# Replacements in an antibody Fv against ribosome-binding factor A

Target, ribosome-binding factor A from Psychromonas ingrahamii: MAKEYSRTSRVSQQVQKELARILQQEVKDPRIGMVTISGVDVTRDLAYAKVFVTFLTVGDQTNDESLEGLNAAAGYIRRLLGKAMRLRIVPEVRFCFDSTLTEGLRISELVSGAVKADKTKLAASGRTEEDED

Starting Fv, numbered sequentially along each chain: VH: EVQLVESGGGLVQPGRSLRLSCAASGFDIDDYIMNWVRQAPGKGLEWVSGIAGGEGSTSYADSVQGRFTISRDNGKNSLYLQMNSLRAEDTALYFCAKRSGDGDGYYGMDVWGQGTMVTVSS VL: QSELTQPRSVSGSPGQSVTISCTGSSSNIGGGYLVHWYQQHPGKAPKLLISGDSNRASGVPDRFSGSKSGNTASLTISGLQAEDEADYYCQSYDDSLSAKVFGTGTDVTVL

Predicted structure:
């Protein structure tokens, strides 16, 4: 049984749970909009966590602008995470845009204009990588 | 006083093994990520390996993966690097270093030892 | 390729400012990983100067400042003093290598 994989999976899940709460409750920057965490990938030494996000964009705001806003708040978010996790070691988190869902929807809209498409098969592979540790 | 002291370096032939030690005082290594970083003579810094405290796992640079093993002994508050199958390019001053405290937004290596020299030569 | 690129040397007169660049790629600095800076005097261990892109470590004078944009981080030493003559290294993390990576190092000379 691979204890190392089980340990990184537990930290990934806890990071995701705590960040979801923090982003919902503590981050009030209108530039960021609505953020959803689709996955977390933690390094084996627990030093780093890559956090995949999607945005519900409002008005003229682009995903890149929302990600810039999120990264501008990243120091504040990292401090809140440190207090919330109660683990001795908190990974350095960084945010990445998860384009798999958005790209799948864009391709479906193009295909639906001429032919119906299978949306769920096109985008699925990217979201499962963060749990493979 | 917070301090790290490396030992165990020396002159060794290629293919042989050496074990480095790093004694920590003033803090508990079990609370932090600990690292080995090396510096070949006249060259820059190179990260070698890391280990998380608690139930944390280890990580290694590709150049040492499978040859070096990082470990710790919480009872002795000490970090170790077992170096097997040594090569000439492993010749370097080896530092242990502590990542700064969790939850305060830092992540740099804030405490370093003075290093222990490893020379791999025929 | 796996290193962060720094100029080999920079120099300045006392009281002037120098800036050291640290250029990476999208797999490290450009991917959003934090950058730290270390000072190393000859024969001494590295000392943390800047952590988390711009946060000065305890006891570091405010003439040292760090910034980051895109693939490049910068360390600026304003009001250069004789004791600032040392080697300087940046450090980040690289996704593609799954490893911490250091810059190539910069020798700062005070004229």
């Amino acid at each position: 049984m691979a204890k190392e994989y089980s340990r990184t999976s537990r930290v990934s899940q806890q990071v995701q749970k705590e960040l979801a709460r923090i982003l919902q409750q503590e981050v009030k920057d209108p530039r960021i909009g609505m953020v959803t965490i689709s996955g977390v990938d933690v390094t084996r030494d627990l030093a780093y966590a890559k956090v995949f996000v999607t945005f519900l964009t409002v008005g003229d705001q682009t995903n890149d602008e929302s990600l810039e806003g999120l990264n501008a708040a990243a120091g504040y978010i990292r401090r809140l995470l440190g207090k919330a996790m109660r683990l001795r070691i908190v990974p350095e988190v960084r945010f990445c845009f998860d384009s798999t869902l958005t790209e799948g929807l864009r391709i479906s809209e193009l295909v639906s204009g001429a032919v119906k498409a299978d949306k769920t098969k096109l985008a699925a592979s990217g979201r499962t990588e963060e749990d493979e540790d | 006083e917070v301090q790290l002291v490396e030992s165990g370096g020396g002159l060794v032939q290629p293919g042989r093994s050496l074990r480095l030690s790093c004694a920590a005082s003033g803090f508990d290594i079990d609370d932090y990520i600990m690292n080995w970083v090396r510096q070949a003579p006249g060259k820059g810094l190179e990260w070698v390996s890391g280990i998380a405290g608690g139930e944390g796992s280890t990580s290694y640079a590709d150049s040492v993966q499978g040859r070096f093993t990082i470990s710790r002994d919480n009872g002795k508050n000490s970090l170790y690097l077992q170096m097997n199958s040594l090569r000439a390019e492993d010749t370097a001053l080896y530092f242990c270093a502590k990542r700064s405290g969790d939850g305060d937004g830092y992540y740099g290596m804030d405490v370093w030892g003075q290093g222990t020299m490893v020379t791999v030569s025929s | 390729q796996s290193e962060l690129t720094q100029p080999r040397s920079v120099s300045g007169s006392p009281g002037q400012s120098v800036t050291i660049s640290c250029t990476g790629s999208s797999s490290n600095i450009g991917g959003g990983y934090l950058v730290h800076w270390y000072q190393q005097h000859p024969g001494k261990a590295p000392k943390l100067l800047i952590s988390g892109d711009s946060n000065r470590a305890s006891g570091v004078p405010d003439r040292f400042s760090g910034s980051k944009s895109g693939n490049t981080a910068s360390l600026t030493i304003s009001g250069l003093q004789a004791e600032d003559e040392a080697d300087y290294y940046c450090q980040s993390y690289d996704d593609s290598l799954s490893a911490k990576v250091f810059g190539t190092g910069t020798d700062v000379t005070v004229l």

All structures and binding effects here are computed, not measured.

## 1. Light-chain K100→R

Light-chain K100 forms a salt bridge with target D45 and rests against target Y48. With K100→R, predicted affinity rises, and this mutant becomes the parent, the design that later replacements build on. Arginine keeps both contacts. Its broad, flat guanidinium group may suit the carboxylate and the ring better than lysine's amine does.

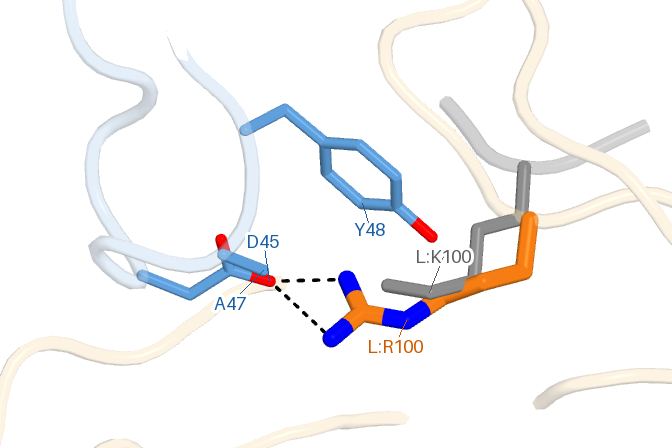
Light-chain K100→R, with the old side chain gray, the new one orange, and target D45, A47 and Y48 blue. Only one of the repeated predictions is pictured each time, with dashes for its possible hydrogen bonds; only those that persist from model to model count as bonds in the text.

## 2. Heavy-chain D31→Q and D102→H

Heavy-chain D31 lies against target R88, while heavy-chain D102 grazes target R88 and V90. D31→Q with D102→H: predicted binding down against the parent. Q31 makes only faint contact, though H102 meets target R88 and hydrogen-bonds to its backbone. Removing two negative charges near an arginine may be the cost, but neither replacement is tested alone.

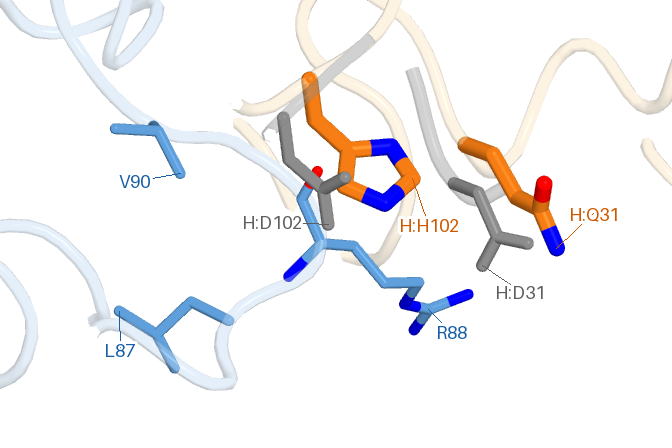
Heavy-chain D31→Q and D102→H with target L87, R88 and V90.

## 3. Heavy-chain E55→D

Heavy-chain E55 just reaches target R7. The E55→D mutant's computed affinity is maintained, and the parent stays. The shorter D55 brushes target L46 instead. Keeping the charge at a loosely engaged position probably explains the tolerance.

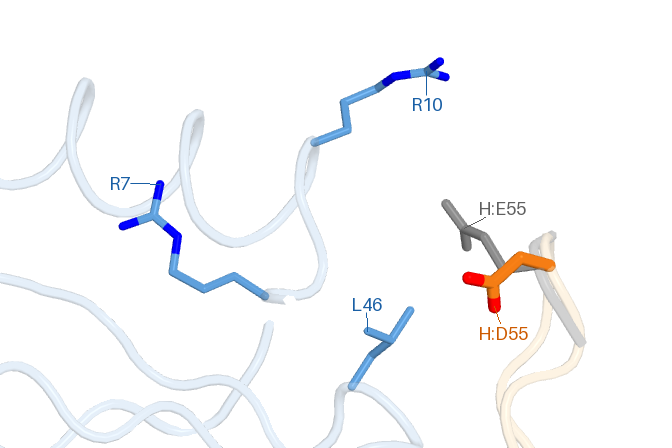
Heavy-chain E55→D with target R7, R10 and L46.

## 4. Light-chain G31→A

Light-chain G31 hydrogen-bonds to target R94 through its backbone. Following G31→A, the binder is expected to bind slightly more tightly, and it becomes the parent. Alanine keeps the bond and also leans on R94, so the added methyl group plausibly supplies the small gain.

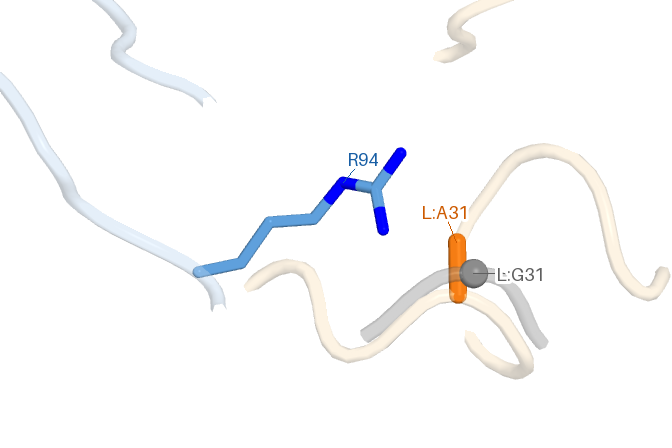
Light-chain G31→A beside target R94.

## 5. Heavy-chain D31→I

Heavy-chain D31 sits against target R88. Modified through D31→I, the binder holds steady in predicted affinity, and the parent is kept. Isoleucine leaves R88 and only skims target I89. Heavy-chain D102 gains contacts with both, which may compensate.

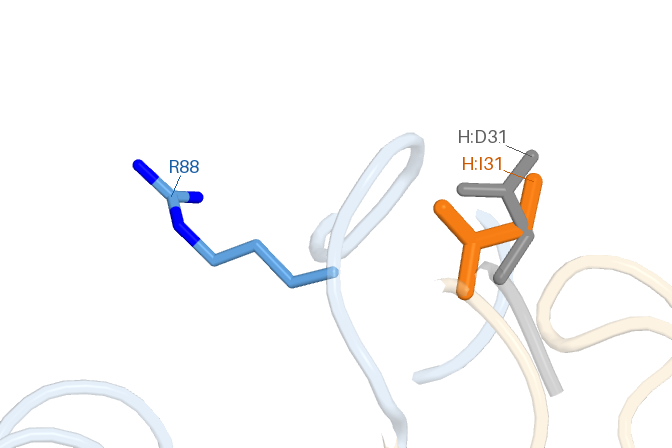
Heavy-chain D31→I near target R88.

## 6. Heavy-chain D31→V and G103→E

Heavy-chain D31 contacts target R88, and heavy-chain G103 lies at the fringe of target G82. D31→V with G103→E: modelled binding flat against the parent, which stays. V31 grazes target L87 and I89, and E103 approaches target R79, G82 and K83 without forming a salt bridge. Both seem too loosely engaged to matter, though opposing effects could cancel.

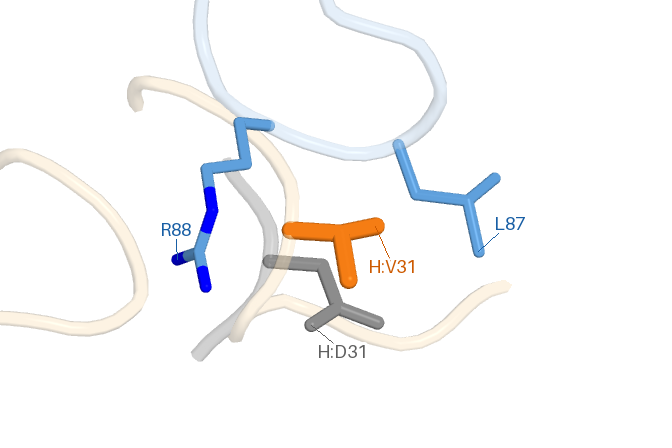
Heavy-chain D31→V with target L87 and R88.

## 7. Heavy-chain D31→W

The parent still has heavy-chain D31 against target R88. The D31→W mutant's predicted affinity decreases. Tryptophan also lies against R88, while light-chain A31 loses its packing with target R94. Since isoleucine is tolerated here, bulk is a likelier cause than lost charge alone.

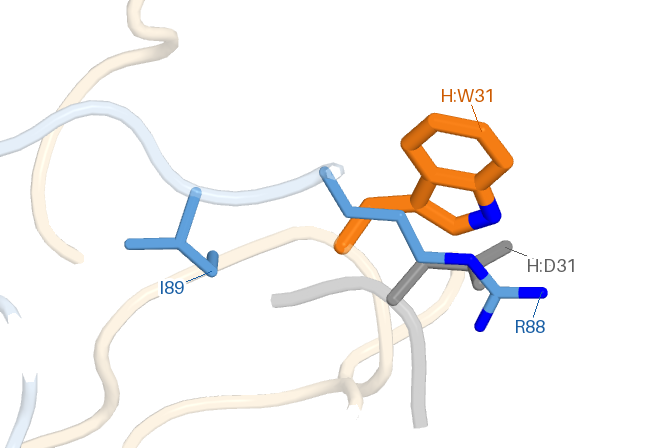
Heavy-chain D31→W with target R88 and I89.

## 8. Light-chain R100→K

Light-chain R100 pairs with target D45 and rests on target Y48. Following R100→K, the binder is expected to bind less tightly than the parent. Lysine has the same partners, so the contacts alone do not explain the loss. The reversal agrees with mutant 1, suggesting that arginine's shape matters beyond its charge.

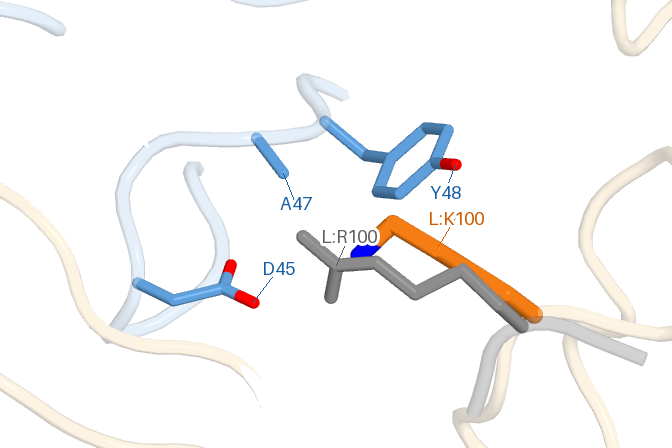
Light-chain R100→K with target D45, A47 and Y48.

## 9. Heavy-chain S57→N and Y106→D

Heavy-chain S57 touches and hydrogen-bonds to target E4, and heavy-chain Y106 brushes target R79. Through S57→N and Y106→D, predicted affinity rises, and both pass into the new parent. N57 hydrogen-bonds to target R7 and the backbone of target R44, and nestles against target D45 and L46. D106 has no persistent contact. The asparagine amide, both donor and acceptor, is an appealing explanation, but added negative charge near a basic surface could also help, and the two effects are not separated.

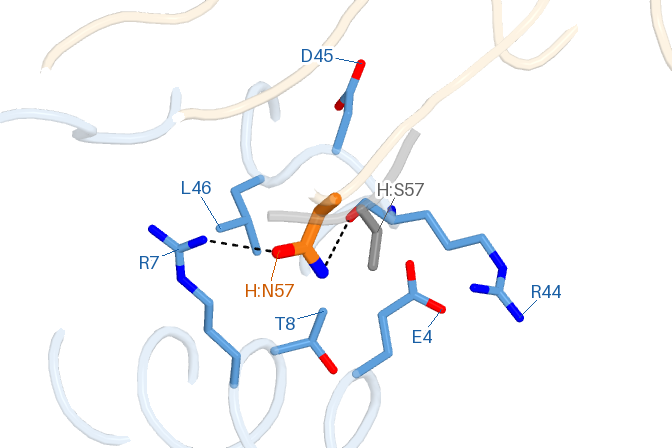
Heavy-chain S57→N with target E4, R7, R44, D45 and L46.

## 10. Heavy-chain Y107→L

Heavy-chain Y107 lies across target R78, P91 and E92, and hydrogen-bonds to the P91 backbone. Y107→L: predicted binding level with the parent, which is retained. Leucine loses P91 but still covers R78 and E92. Nonpolar bulk may therefore count for more here than the hydrogen bond.

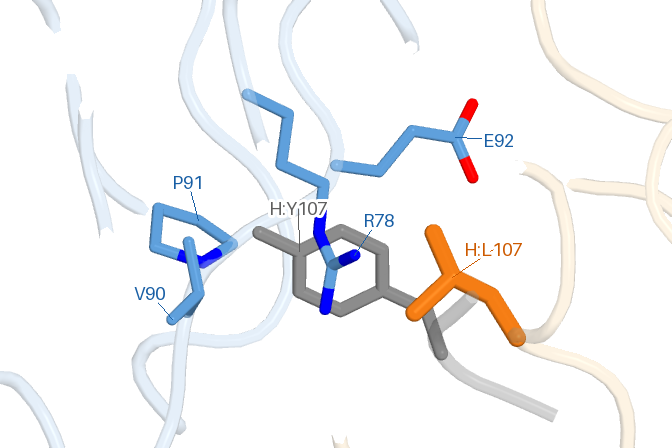
Heavy-chain Y107→L with target R78, V90, P91 and E92.

## 11. Light-chain Y93→I

Light-chain Y93 fits against target T43 and Y48. The Y93→I mutant's predicted affinity decreases sharply. The binder cannot be placed reliably on the target, so its new contacts are unknown. Possibly a short, branched side chain cannot stand in for the ring beside Y48.

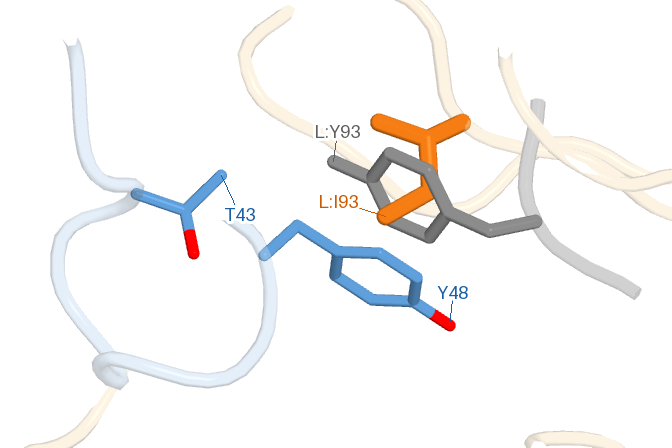
Light-chain Y93→I with target T43 and Y48.

## 12. Heavy-chain D104→G and Y107→K

Heavy-chain D104 grazes target R79, while heavy-chain Y107 covers target R78, P91 and E92. Following D104→G and Y107→K, the binder is expected to bind far less tightly. It shifts on the target, and K107 finds no stable partner, although the G104 backbone hydrogen-bonds to R78. Losing an acid and adding a base near two target arginines probably hurts, and glycine may loosen the loop. Neither replacement can be singled out.

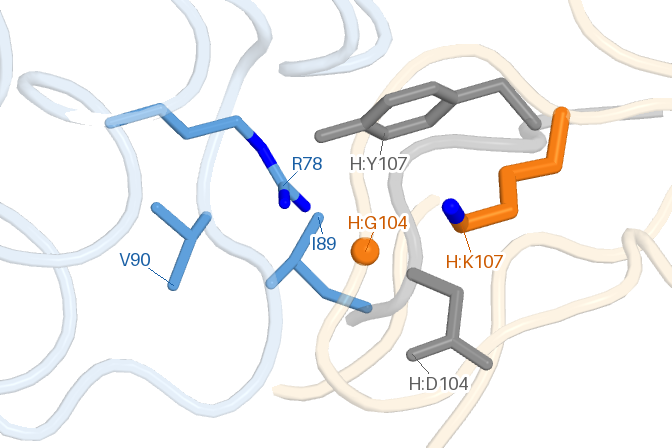
Heavy-chain D104→G and Y107→K with target R78, I89 and V90, the old binder overlaid on the new pose.

## 13. Heavy-chain A52→F

Heavy-chain A52 touches target L46. With A52→F, computed affinity holds steady, and the parent stays. Phenylalanine keeps L46 and reaches target I89, but heavy-chain G53 loses its hydrogen bond to target R7, and heavy-chain E55 changes salt-bridge partners. These shifts may offset the added hydrophobic contact.

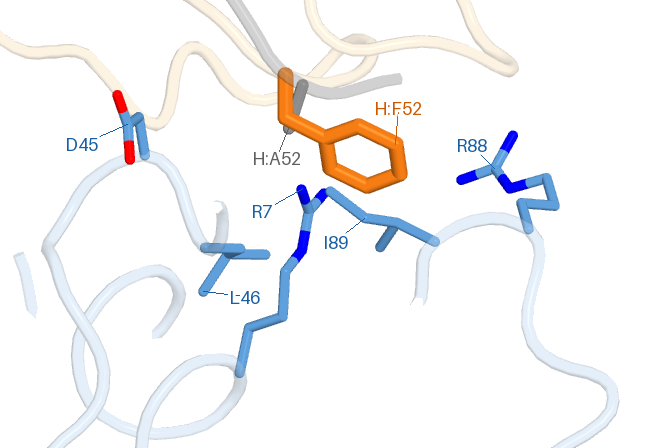
Heavy-chain A52→F with target R7, L46 and I89.

## 14. Heavy-chain N57→Y and light-chain R100→K

Heavy-chain N57 engages target R7 and the R44–L46 loop, and light-chain R100 meets target D45 and Y48. N57→Y with R100→K: predicted binding down against the parent. Y57 leaves the loop for target K3, E4 and R7, while K100 keeps arginine's partners. R100→K is already unfavorable alone, so the tyrosine's own effect is uncertain.

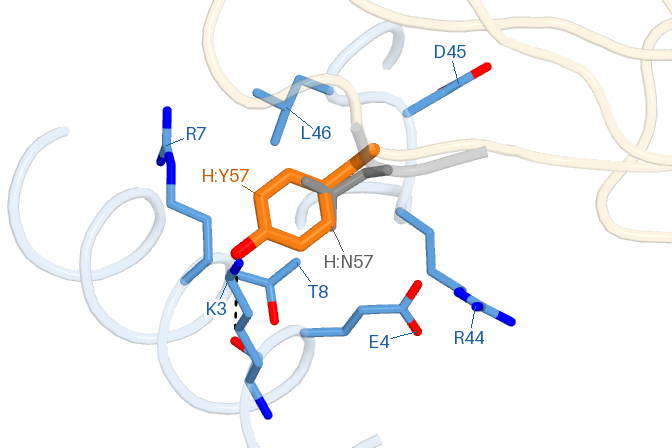
Heavy-chain N57→Y with target K3, E4, R7, R44, D45 and L46.

## 15. Heavy-chain G105→D and light-chain A31→I

Heavy-chain G105 skims target R78 and R79, and light-chain A31 touches and hydrogen-bonds to target R94. The G105→D and A31→I mutant's modelled affinity decreases. D105 meets target G75 and forms a salt bridge with R78, and I31 keeps both R94 contacts, so these contacts do not explain the decline. Lost glycine flexibility or crowding by isoleucine could be responsible.

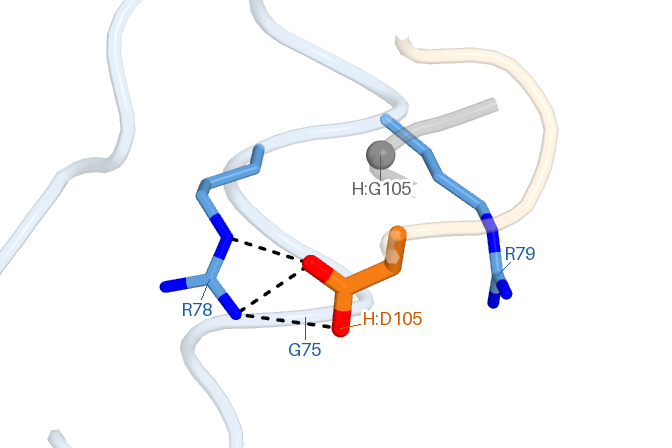
Heavy-chain G105→D with target G75, R78 and R79.

## 16. Heavy-chain G103→Q

Heavy-chain G103 makes glancing contact with target R79, G82 and K83. Following G103→Q, the binder is expected to bind about as tightly as the parent, which stays. Q103 gains a backbone-to-backbone hydrogen bond with K83, but its side chain appears to add little.

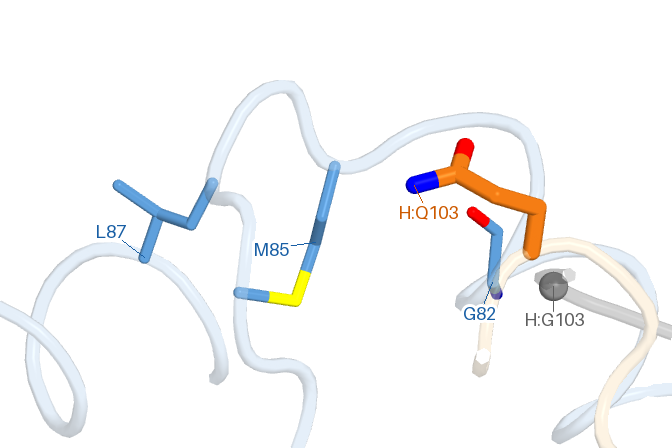
Heavy-chain G103→Q with target G82, M85 and L87.

## The resulting design

Mutant 9 is the best overall, carrying heavy-chain S57→N and Y106→D with light-chain G31→A and K100→R. It is predicted to bind far better than the starting Fv, with moderate confidence in the modelled interface.

Final Fv: VH: EVQLVESGGGLVQPGRSLRLSCAASGFDIDDYIMNWVRQAPGKGLEWVSGIAGGEGNTSYADSVQGRFTISRDNGKNSLYLQMNSLRAEDTALYFCAKRSGDGDGDYGMDVWGQGTMVTVSS VL: QSELTQPRSVSGSPGQSVTISCTGSSSNIGAGYLVHWYQQHPGKAPKLLISGDSNRASGVPDRFSGSKSGNTASLTISGLQAEDEADYYCQSYDDSLSARVFGTGTDVTVL

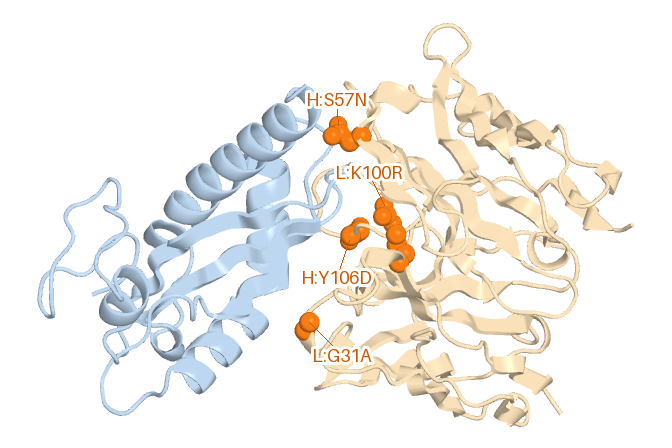
The final complex, with the target pale blue, the binder pale orange and the replaced side chains as orange spheres.

## What this target wants from a binder

Around target T43–Y48, the predictions favor arginine over lysine at light-chain 100 and the tyrosine ring at light-chain 93. They also favor asparagine at heavy-chain 57, at least together with aspartate at heavy-chain 106. Against target R78 and E92, heavy-chain 107 accepts tyrosine or leucine, suggesting a need for nonpolar surface. Beside target R94, light-chain 31 slightly prefers alanine to glycine. Heavy-chain I33, S59 and R99 and light-chain Y33, L34 and D95 also carry the modelled interface, but are untested.

The predictions argue against isoleucine at light-chain 93 and tryptophan at heavy-chain 31. Less certainly, since the evidence comes from paired replacements, they discourage making the binder more positive near target R78, R79 and R88. Extra contacts at heavy-chain 52 and 103 bring no predicted gain, so a new contact alone is not a reason to keep a replacement.